A phenylalanine, set among strands rich in valine and isoleucine, marks this site on the ATP synthase epsilon chain from Planctomycetota. A 92-residue minibinder meets it with two helices and the loop between them. All structures and binding effects here are computed, and none is measured.

Target: MPELQCIVVTPEKTLLDEQVDFVALPLYDGELGVLPGHAPMIGRLGAGELRMRIGNDVVRYYVEGGFVEVLDNVVSLVTTHAVSADELEVDEVEEELKSALAQKADSEELLEKRTREVTAARAKLRTALRAHR

Starting binder: SAIEMAKRETRIVLKRYPKLASAFFIVLARRYGITGEMEILKDTDELVILRIRAGGDTAVLYIYRYPDHTIFELYVSQGGRKEKVVEVVQPR

Co-folded model of the target and the binder:
């Protein structure tokens, strides 16, 4: 029975290449679920949780945005940063969020930077909490 | 076709998101069946050369950095034939 292949690629390497039953993608405007036979598409990723089902197991990664291509049962995520949720330490991510929130933003450019970092840290924290429950 | 779709998407992404160039290089190379590890052949301020090999097939990405623009050239060699499959000029 055909399955999906899920591939996560960063500028440095192929980070992950797995056969999976299902992929949930954090698109910039919402979550998208992908099953075998999904139509071809390209989408823009937001910062959030990549979730894969492999049999009875769920595998979670935090991804920091980028692009996804779905074609021929291959889901390819292209992202600048991704990390296994198992490797996220909740306390460390909470400190990251505190630091981002504490930034002073007295220009439009600095406000945009702070907003991006807060959004990313919150998404990372949600991913870590779901993985470590 | 899958390859032509991937080429078009690579051109679009490289113009807007040049920092993802090597990641899209890996994805495009896989569409040609070239799935080896990415090797850095050169990495200077002016020129980056990346290569992926699988069997006798290769893919190479050249990134030429100029003061006011960057050129991305992607080549695939299969069956003894070399083809430039993508070329993008990305302004700064």
């Amino acid at each position: 029975m055909p399955e999906l292949q899920c591939i996560v690629v960063t500028p440095e390497k192929t980070l992950l290449d797995e056969q999976v039953d299902f992929v949930a993608l954090p698109l910039y405007d919402g979550e998208l679920g992908v099953l075998p036979g999904h139509a071809p598409m390209i989408g823009r990723l937001g910062a959030g949780e990549l979730r894969m089902r492999i049999g009875n197991d769920v595998v979670r990664y935090y991804v920091e945005g980028g692009f996804v291509e779905v074609l021929d049962n291959v889901v390819s995520l292209v992202t600048t940063h991704a990390v296994s949720a198992d490797e996220l330490e909740v306390d460390e991510v909470e400190e990251e969020l505190k630091s981002a929130l504490a930034q002073k933003a007295d220009s439009e450019e600095l406000l945009e930077k702070r907003t991006r970092e807060v959004t990313a840290a919150r998404a990372k924290l949600r991913t870590a909490l779901r993985a470590h429950r | 076709s899958a390859i032509e779709m991937a080429k078009r998407e690579t051109r679009i992404v490289l113009k807007r998101y040049p920092k993802l160039a090597s990641a899209f290089f890996i994805v495009l190379a896989r569409r040609y069946g070239i799935t080896g590890e990415m090797e850095i052949l050169k990495d200077t301020d002016e020129l980056v050369i990346l290569r992926i090999r699988a069997g006798g097939d290769t893919a190479v990405l050249y990134i030429y950095r100029y003061p006011d623009h960057t050129i991305f050239e992607l080549y695939v060699s299969q069956g003894g034939r070399k083809e430039k499959v993508v070329e993008v000029v990305q302004p700064r």

Each trial makes replacements in the template, the best binder so far.

## Trial 1: positions 19 and 24

K to E at position 19 accompanies F to V at position 24. Binder K19 grazes target P11, while F24 rests on target F67 and V78. Predicted binding is higher, and the variant becomes the template. E19 brushes target P11 and T80, and V24 only skims target V78. Less bulk may ease the fit, but neither replacement is tested alone.

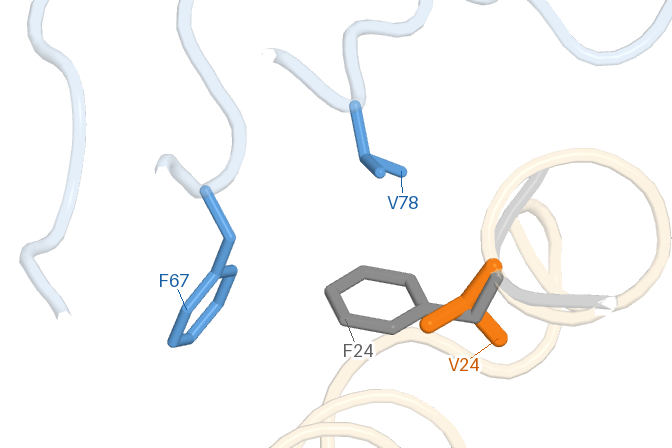
F to V at position 24 near target F67 and V78, with the old side chain gray, the new orange and target residues blue. The close-ups each come from a single predicted structure, whose polar contacts are dashed; a bond that most other predictions lack is treated as absent in the text.

## Trial 2: position 26

I to D at position 26 replaces a second-helix contact with target V9. The result is likely a far poorer binder than the template. No reliable pose emerges, possibly because a carboxylate is costly to bury against a nonpolar strand.

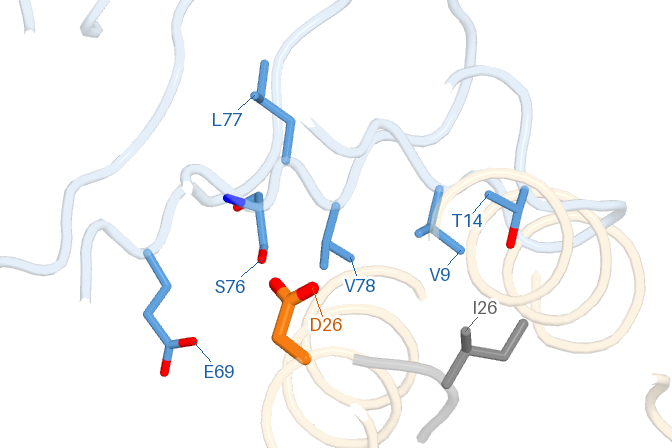
I to D at position 26, laid onto the template's pose, near target V9, T14 and S76.

## Trial 3: position 22

S to W at position 22 replaces a serine hydrogen-bonded to the backbone of target P11. Predicted affinity sinks below the template's. W22 lies against target P11, V78 and T80, and the binder shifts, parting its L20 from target V78. The added surface apparently cannot repay the lost bond and displaced packing.

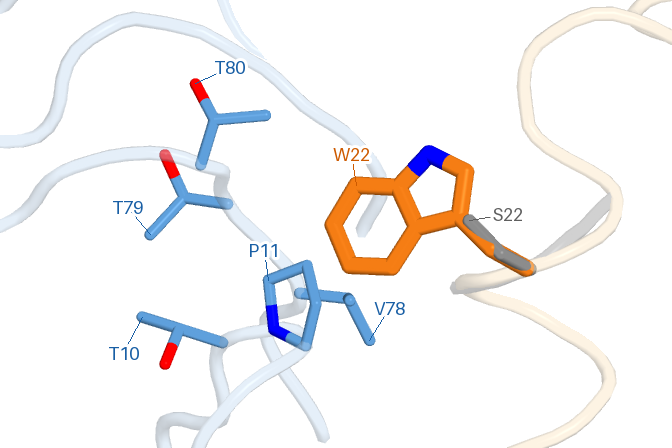
S to W at position 22, with the old binder laid onto the new pose, near target P11, V78 and T80.

## Trial 4: position 16

R to E at position 16 reverses the charge of a first-helix residue with no stable target contact. Carrying it, the binder is greatly improved in predicted binding and becomes the template. E16 forms a salt bridge with target R44, so attraction probably replaces repulsion between two arginines.

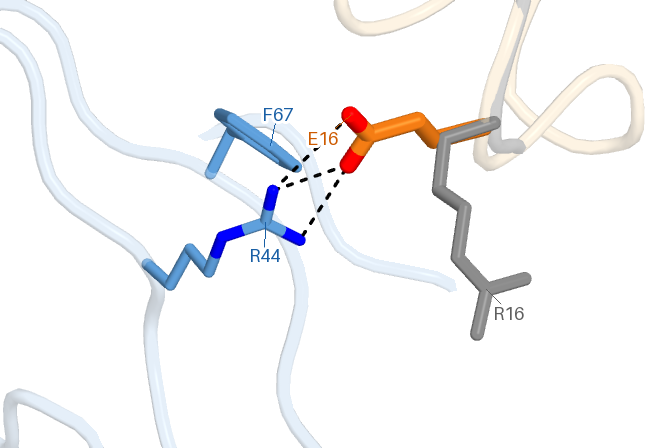
R to E at position 16, with target R44 and F67.

## Trial 5: positions 2 and 27

A to K at position 2 joins V to Y at position 27. Binder A2 touches target L71, and V27 touches target S76 and V78. The pair is predicted to be strongly detrimental to binding. K2 gains a salt bridge to target D72 and Y27 a hydrogen bond to target E69, but binder M5 leaves target P40 and I42. The larger side chains may lever the first helix away.

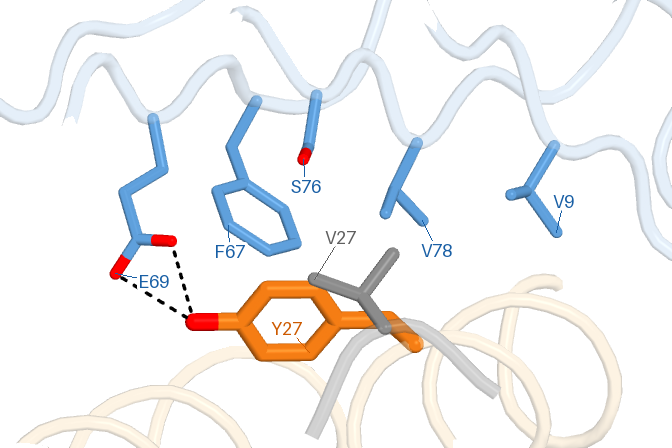
V to Y at position 27, with target E69, S76 and V78.

## Trial 6: position 9

E to P at position 9 removes a glutamate lying against target I42 and the like-charged E69. The variant is modelled as a much worse binder than the template. P9 still touches target I42, but binder A2, M5 and V27 lose contacts. Proline lacks a backbone amide hydrogen and probably distorts the first helix.

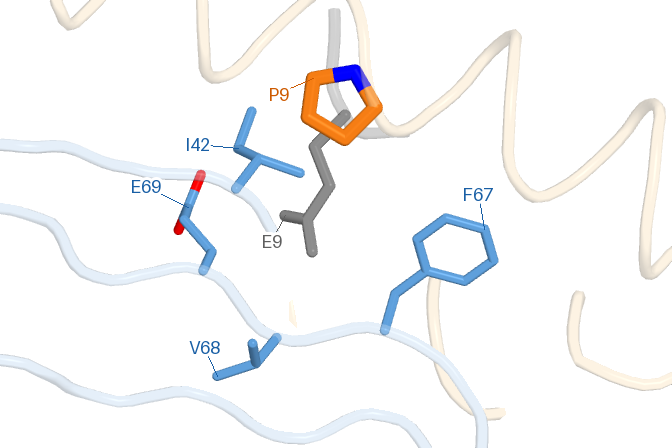
E to P at position 9, with target I42 and E69.

## Trial 7: position 20

L to I at position 20 reshapes a loop residue nestled among target P11, V78, T79 and T80. Computed binding is far lower. The variant cannot be placed with confidence, so contacts offer no explanation, though branching nearer the backbone may suit this niche poorly.

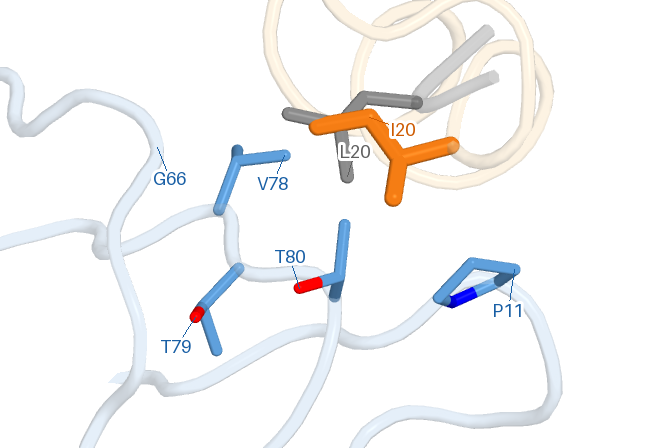
L to I at position 20, with target P11, V78, T79 and T80.

## Trial 8: positions 17 and 19

Y to M at position 17 comes with E to L at position 19. Binder Y17 leans on target F67, and E19 grazes target P11 and T80. This is predicted to be a better binder, and both replacements enter the template. M17 keeps target F67 and L19 settles on target T80, while binder V13 and E16 gain target V78 and F67 respectively. A more nonpolar loop may seat more closely, though the credit cannot be divided.

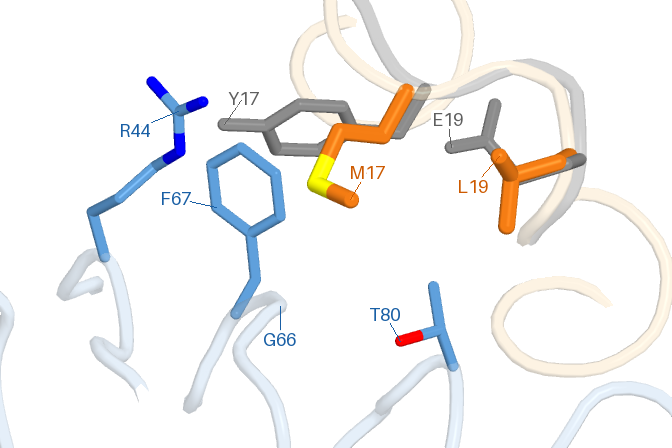
Y to M at position 17 and E to L at position 19, with target F67 and T80.

## Trial 9: positions 5 and 23

M to K at position 5 is paired with A to N at position 23. Binder M5 covers target P40, M41, I42 and L71, and A23 sits against target V9, T10 and V78. Expected affinity falls far below the template's. No dependable pose results. Both replacements bring polar groups to largely nonpolar patches, and either could be responsible.

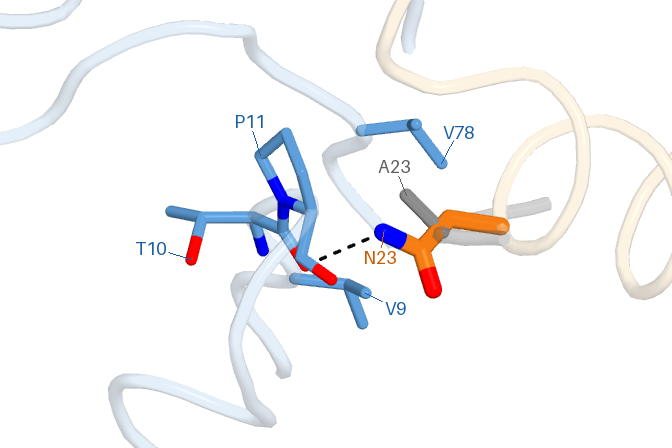
A to N at position 23, with target V9, T10 and V78.

## Trial 10: positions 5 and 17

M to V at position 5 shortens the side chain on the target's P40 patch, and M to R at position 17 puts a charge beside target F67. Carrying both, the binder is severely impaired in predicted binding. V5 holds no lasting contact. R17 still meets target F67, but binder L19 leaves target T80. Lost reach, a positive charge near target R44, or both may be the cause.

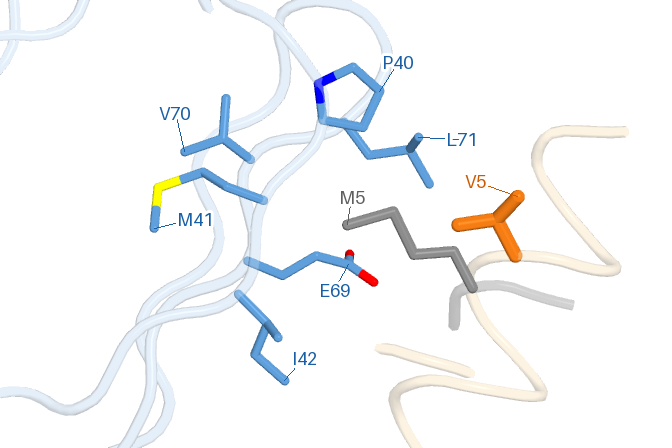
M to V at position 5, with target P40, M41, I42 and L71.

## Trial 11: positions 13 and 24

V to Y at position 13 accompanies V to M at position 24. Binder V13 contacts target F67 and V78, and V24 skims the latter. The pair is expected to be highly detrimental to binding. Both new residues reach target F67, and Y13 also meets target I42, but binder M5 and I12 lose contacts. Crowding around the phenylalanine is a plausible cause.

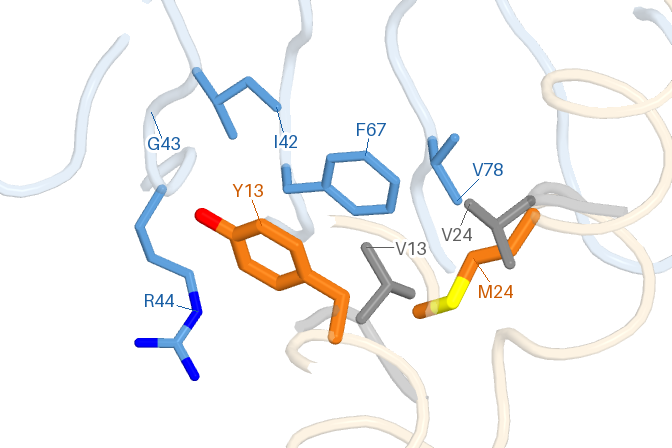
V to Y at position 13 and V to M at position 24, with target I42, F67 and V78.

## Trial 12: position 9

E to F at position 9 puts an aromatic ring where glutamate meets target I42 and E69. The variant is computed to be a better binder and becomes the template. F9 spans target I42, F67, V68 and E69, and binder I12 gains target I42, although E16 loses its salt bridge to target R44. Removing a like charge beside target E69 while preserving the helix probably helps.

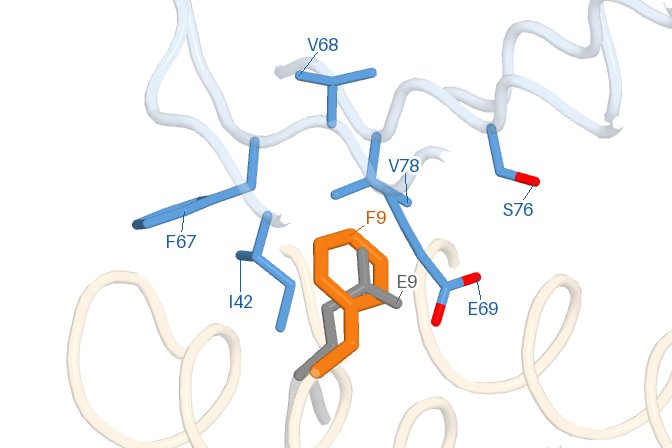
E to F at position 9, with target I42, F67, V68 and E69.

## Trial 13: position 13

V to Y at position 13, now alone, enlarges the residue facing target F67 and V78. Predicted binding is much lower. Y13 hydrogen-bonds to the backbone of target V68 and E69, yet binder A2 loses target L71, and M5 loses target M41 and I42. The ring seems too large to let the first helix lie close.

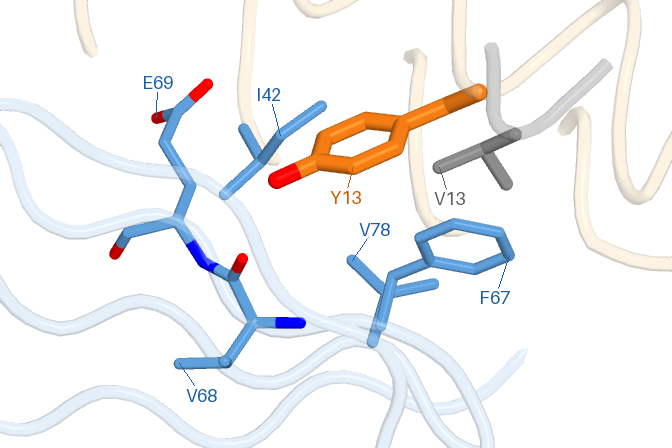
V to Y at position 13, with target I42, F67, V68 and E69.

## Trial 14: position 9

F to N at position 9 swaps the ring spanning target I42, F67, V68 and E69 for a small amide. Predicted binding is on par with the template, which keeps F9. N9 touches target I42 and hydrogen-bonds to target E69. That bond may offset lost packing, which suggests that a ring is not essential.

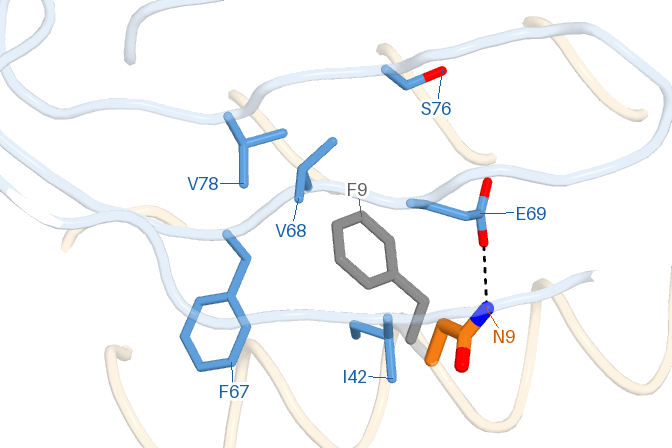
F to N at position 9, with target I42, F67 and E69.

## Trial 15: positions 9 and 30

F to Y at position 9 adds a hydroxyl to the ring beside target I42 and E69. R to I at position 30 removes an arginine that rests on target I7 and pairs with target D17. Modelled affinity drops far below the template's. No trustworthy pose is found. The hydroxyl may fit poorly or the salt bridge may be missed, but the effects cannot be separated.

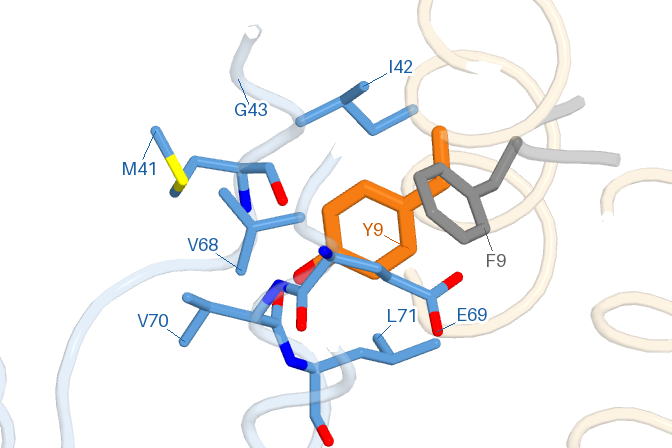
F to Y at position 9, laid onto the template's pose, near target M41, I42 and E69.

## Trial 16: positions 26 and 30

I to S at position 26 and R to N at position 30 replace the contact with target V9 and those with target I7 and D17. Carrying both, the binder is essentially unchanged in predicted binding, and the template stays. S26 only brushes target V9 and T14, and N30 target I7, while binder R31 gains target V74. This edge appears tolerant of small neutral residues, even without the salt bridge.

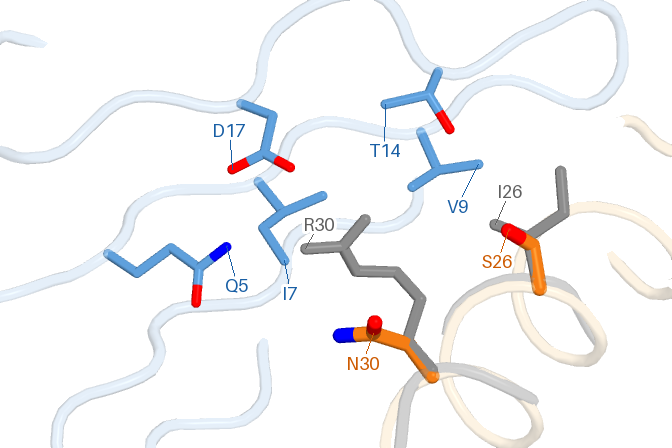
I to S at position 26 and R to N at position 30, with target I7, V9, T14 and D17.

## Trial 17: position 5

M to F at position 5 changes the residue covering target P40, M41, I42 and L71. The replacement is predicted to be neutral for binding, so M5 stays. F5 keeps these contacts and adds target E69, suggesting that either large nonpolar side chain can fill the patch.

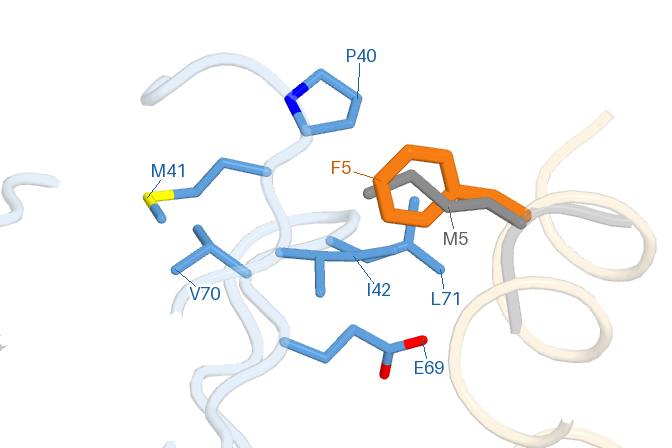
M to F at position 5, with target P40, M41, I42, E69 and L71.

## Trial 18: positions 9 and 19

F to Q at position 9 joins L to F at position 19. Binder F9 spans target I42, F67, V68 and E69, and L19 rests on target T80. The variant is modelled as a worse binder than the template. Q9 hydrogen-bonds to the backbone of target M41 and F19 keeps target T80, while binder A2 and M5 lose contacts. M5 loses the same contacts without penalty in trial 14, so the cause is unclear.

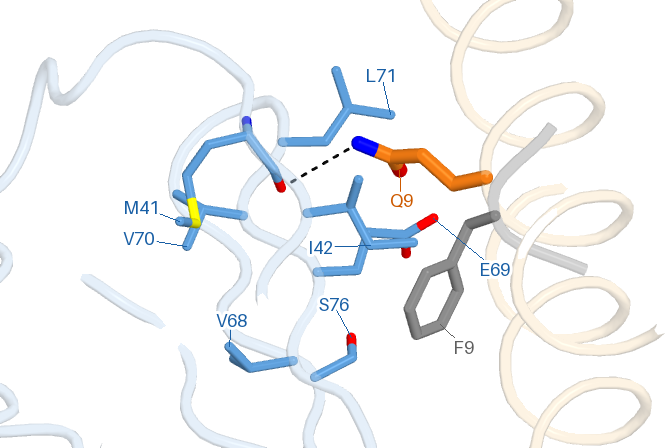
F to Q at position 9, with target M41, I42 and E69.

## Trial 19: positions 16 and 24

E to Y at position 16 comes with V to D at position 24. Binder E16 lies against target F67, and V24 skims target V78. Predicted binding is far lower. The binder adopts a different pose, with Y16 making no stable contact and D24 forming a salt bridge to target R44. Relocating the negative charge may draw the binder out of place, though neither replacement is isolated.

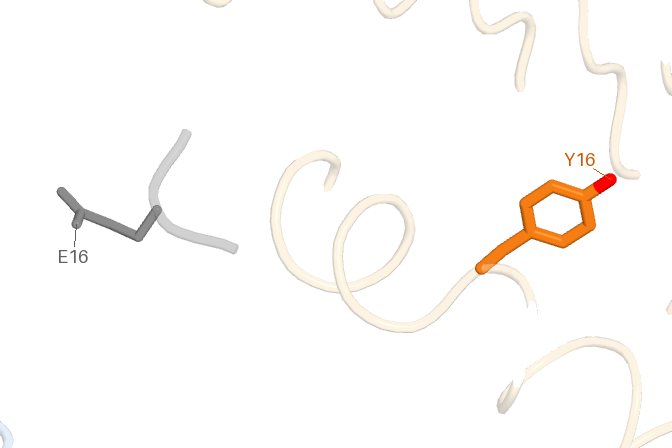
E to Y at position 16, with the old binder laid onto the new pose and no target residue near enough to draw.

## The resulting design

The best design is the variant from trial 12, predicted to bind far better than the start. It carries E to F at position 9, R to E at position 16, Y to M at position 17, K to L at position 19 and F to V at position 24.

Final binder: SAIEMAKRFTRIVLKEMPLLASAVFIVLARRYGITGEMEILKDTDELVILRIRAGGDTAVLYIYRYPDHTIFELYVSQGGRKEKVVEVVQPR

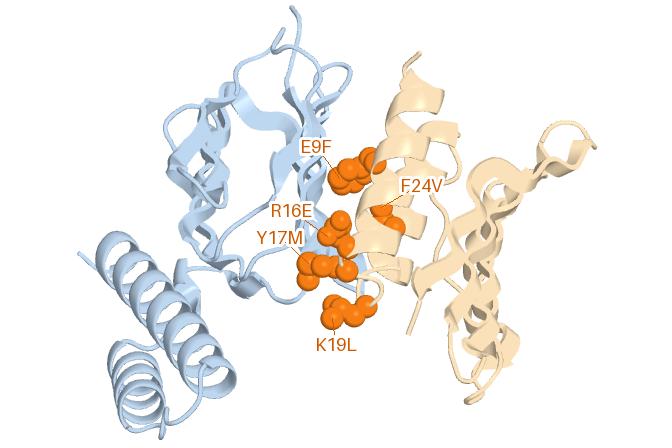
The final complex, with the target pale blue, the binder pale orange and side chains that differ from the start as orange spheres.

The predictions favor a close, mostly nonpolar fit around target I42, F67 and V78. On the binder's first helix, that means M or F at position 5, uncharged F or N at position 9 beside target E69, compact V at position 13, and E at position 16 near target R44. In the loop they favor L at position 20, with M17 and L19 supported as a pair.

On the binder's second helix, the favored design keeps S22 bonded to the backbone of target P11, small residues at positions 23, 24 and 27, and R31, never varied, paired with target E69. Positions 26 and 30 tolerate S and N together.

The predictions argue against proline at position 9, tyrosine at 13, isoleucine at 20, tryptophan at 22 and aspartate at 26. They also caution against adding a hydrogen bond or salt bridge with a side chain bulky enough to disturb the surrounding packing.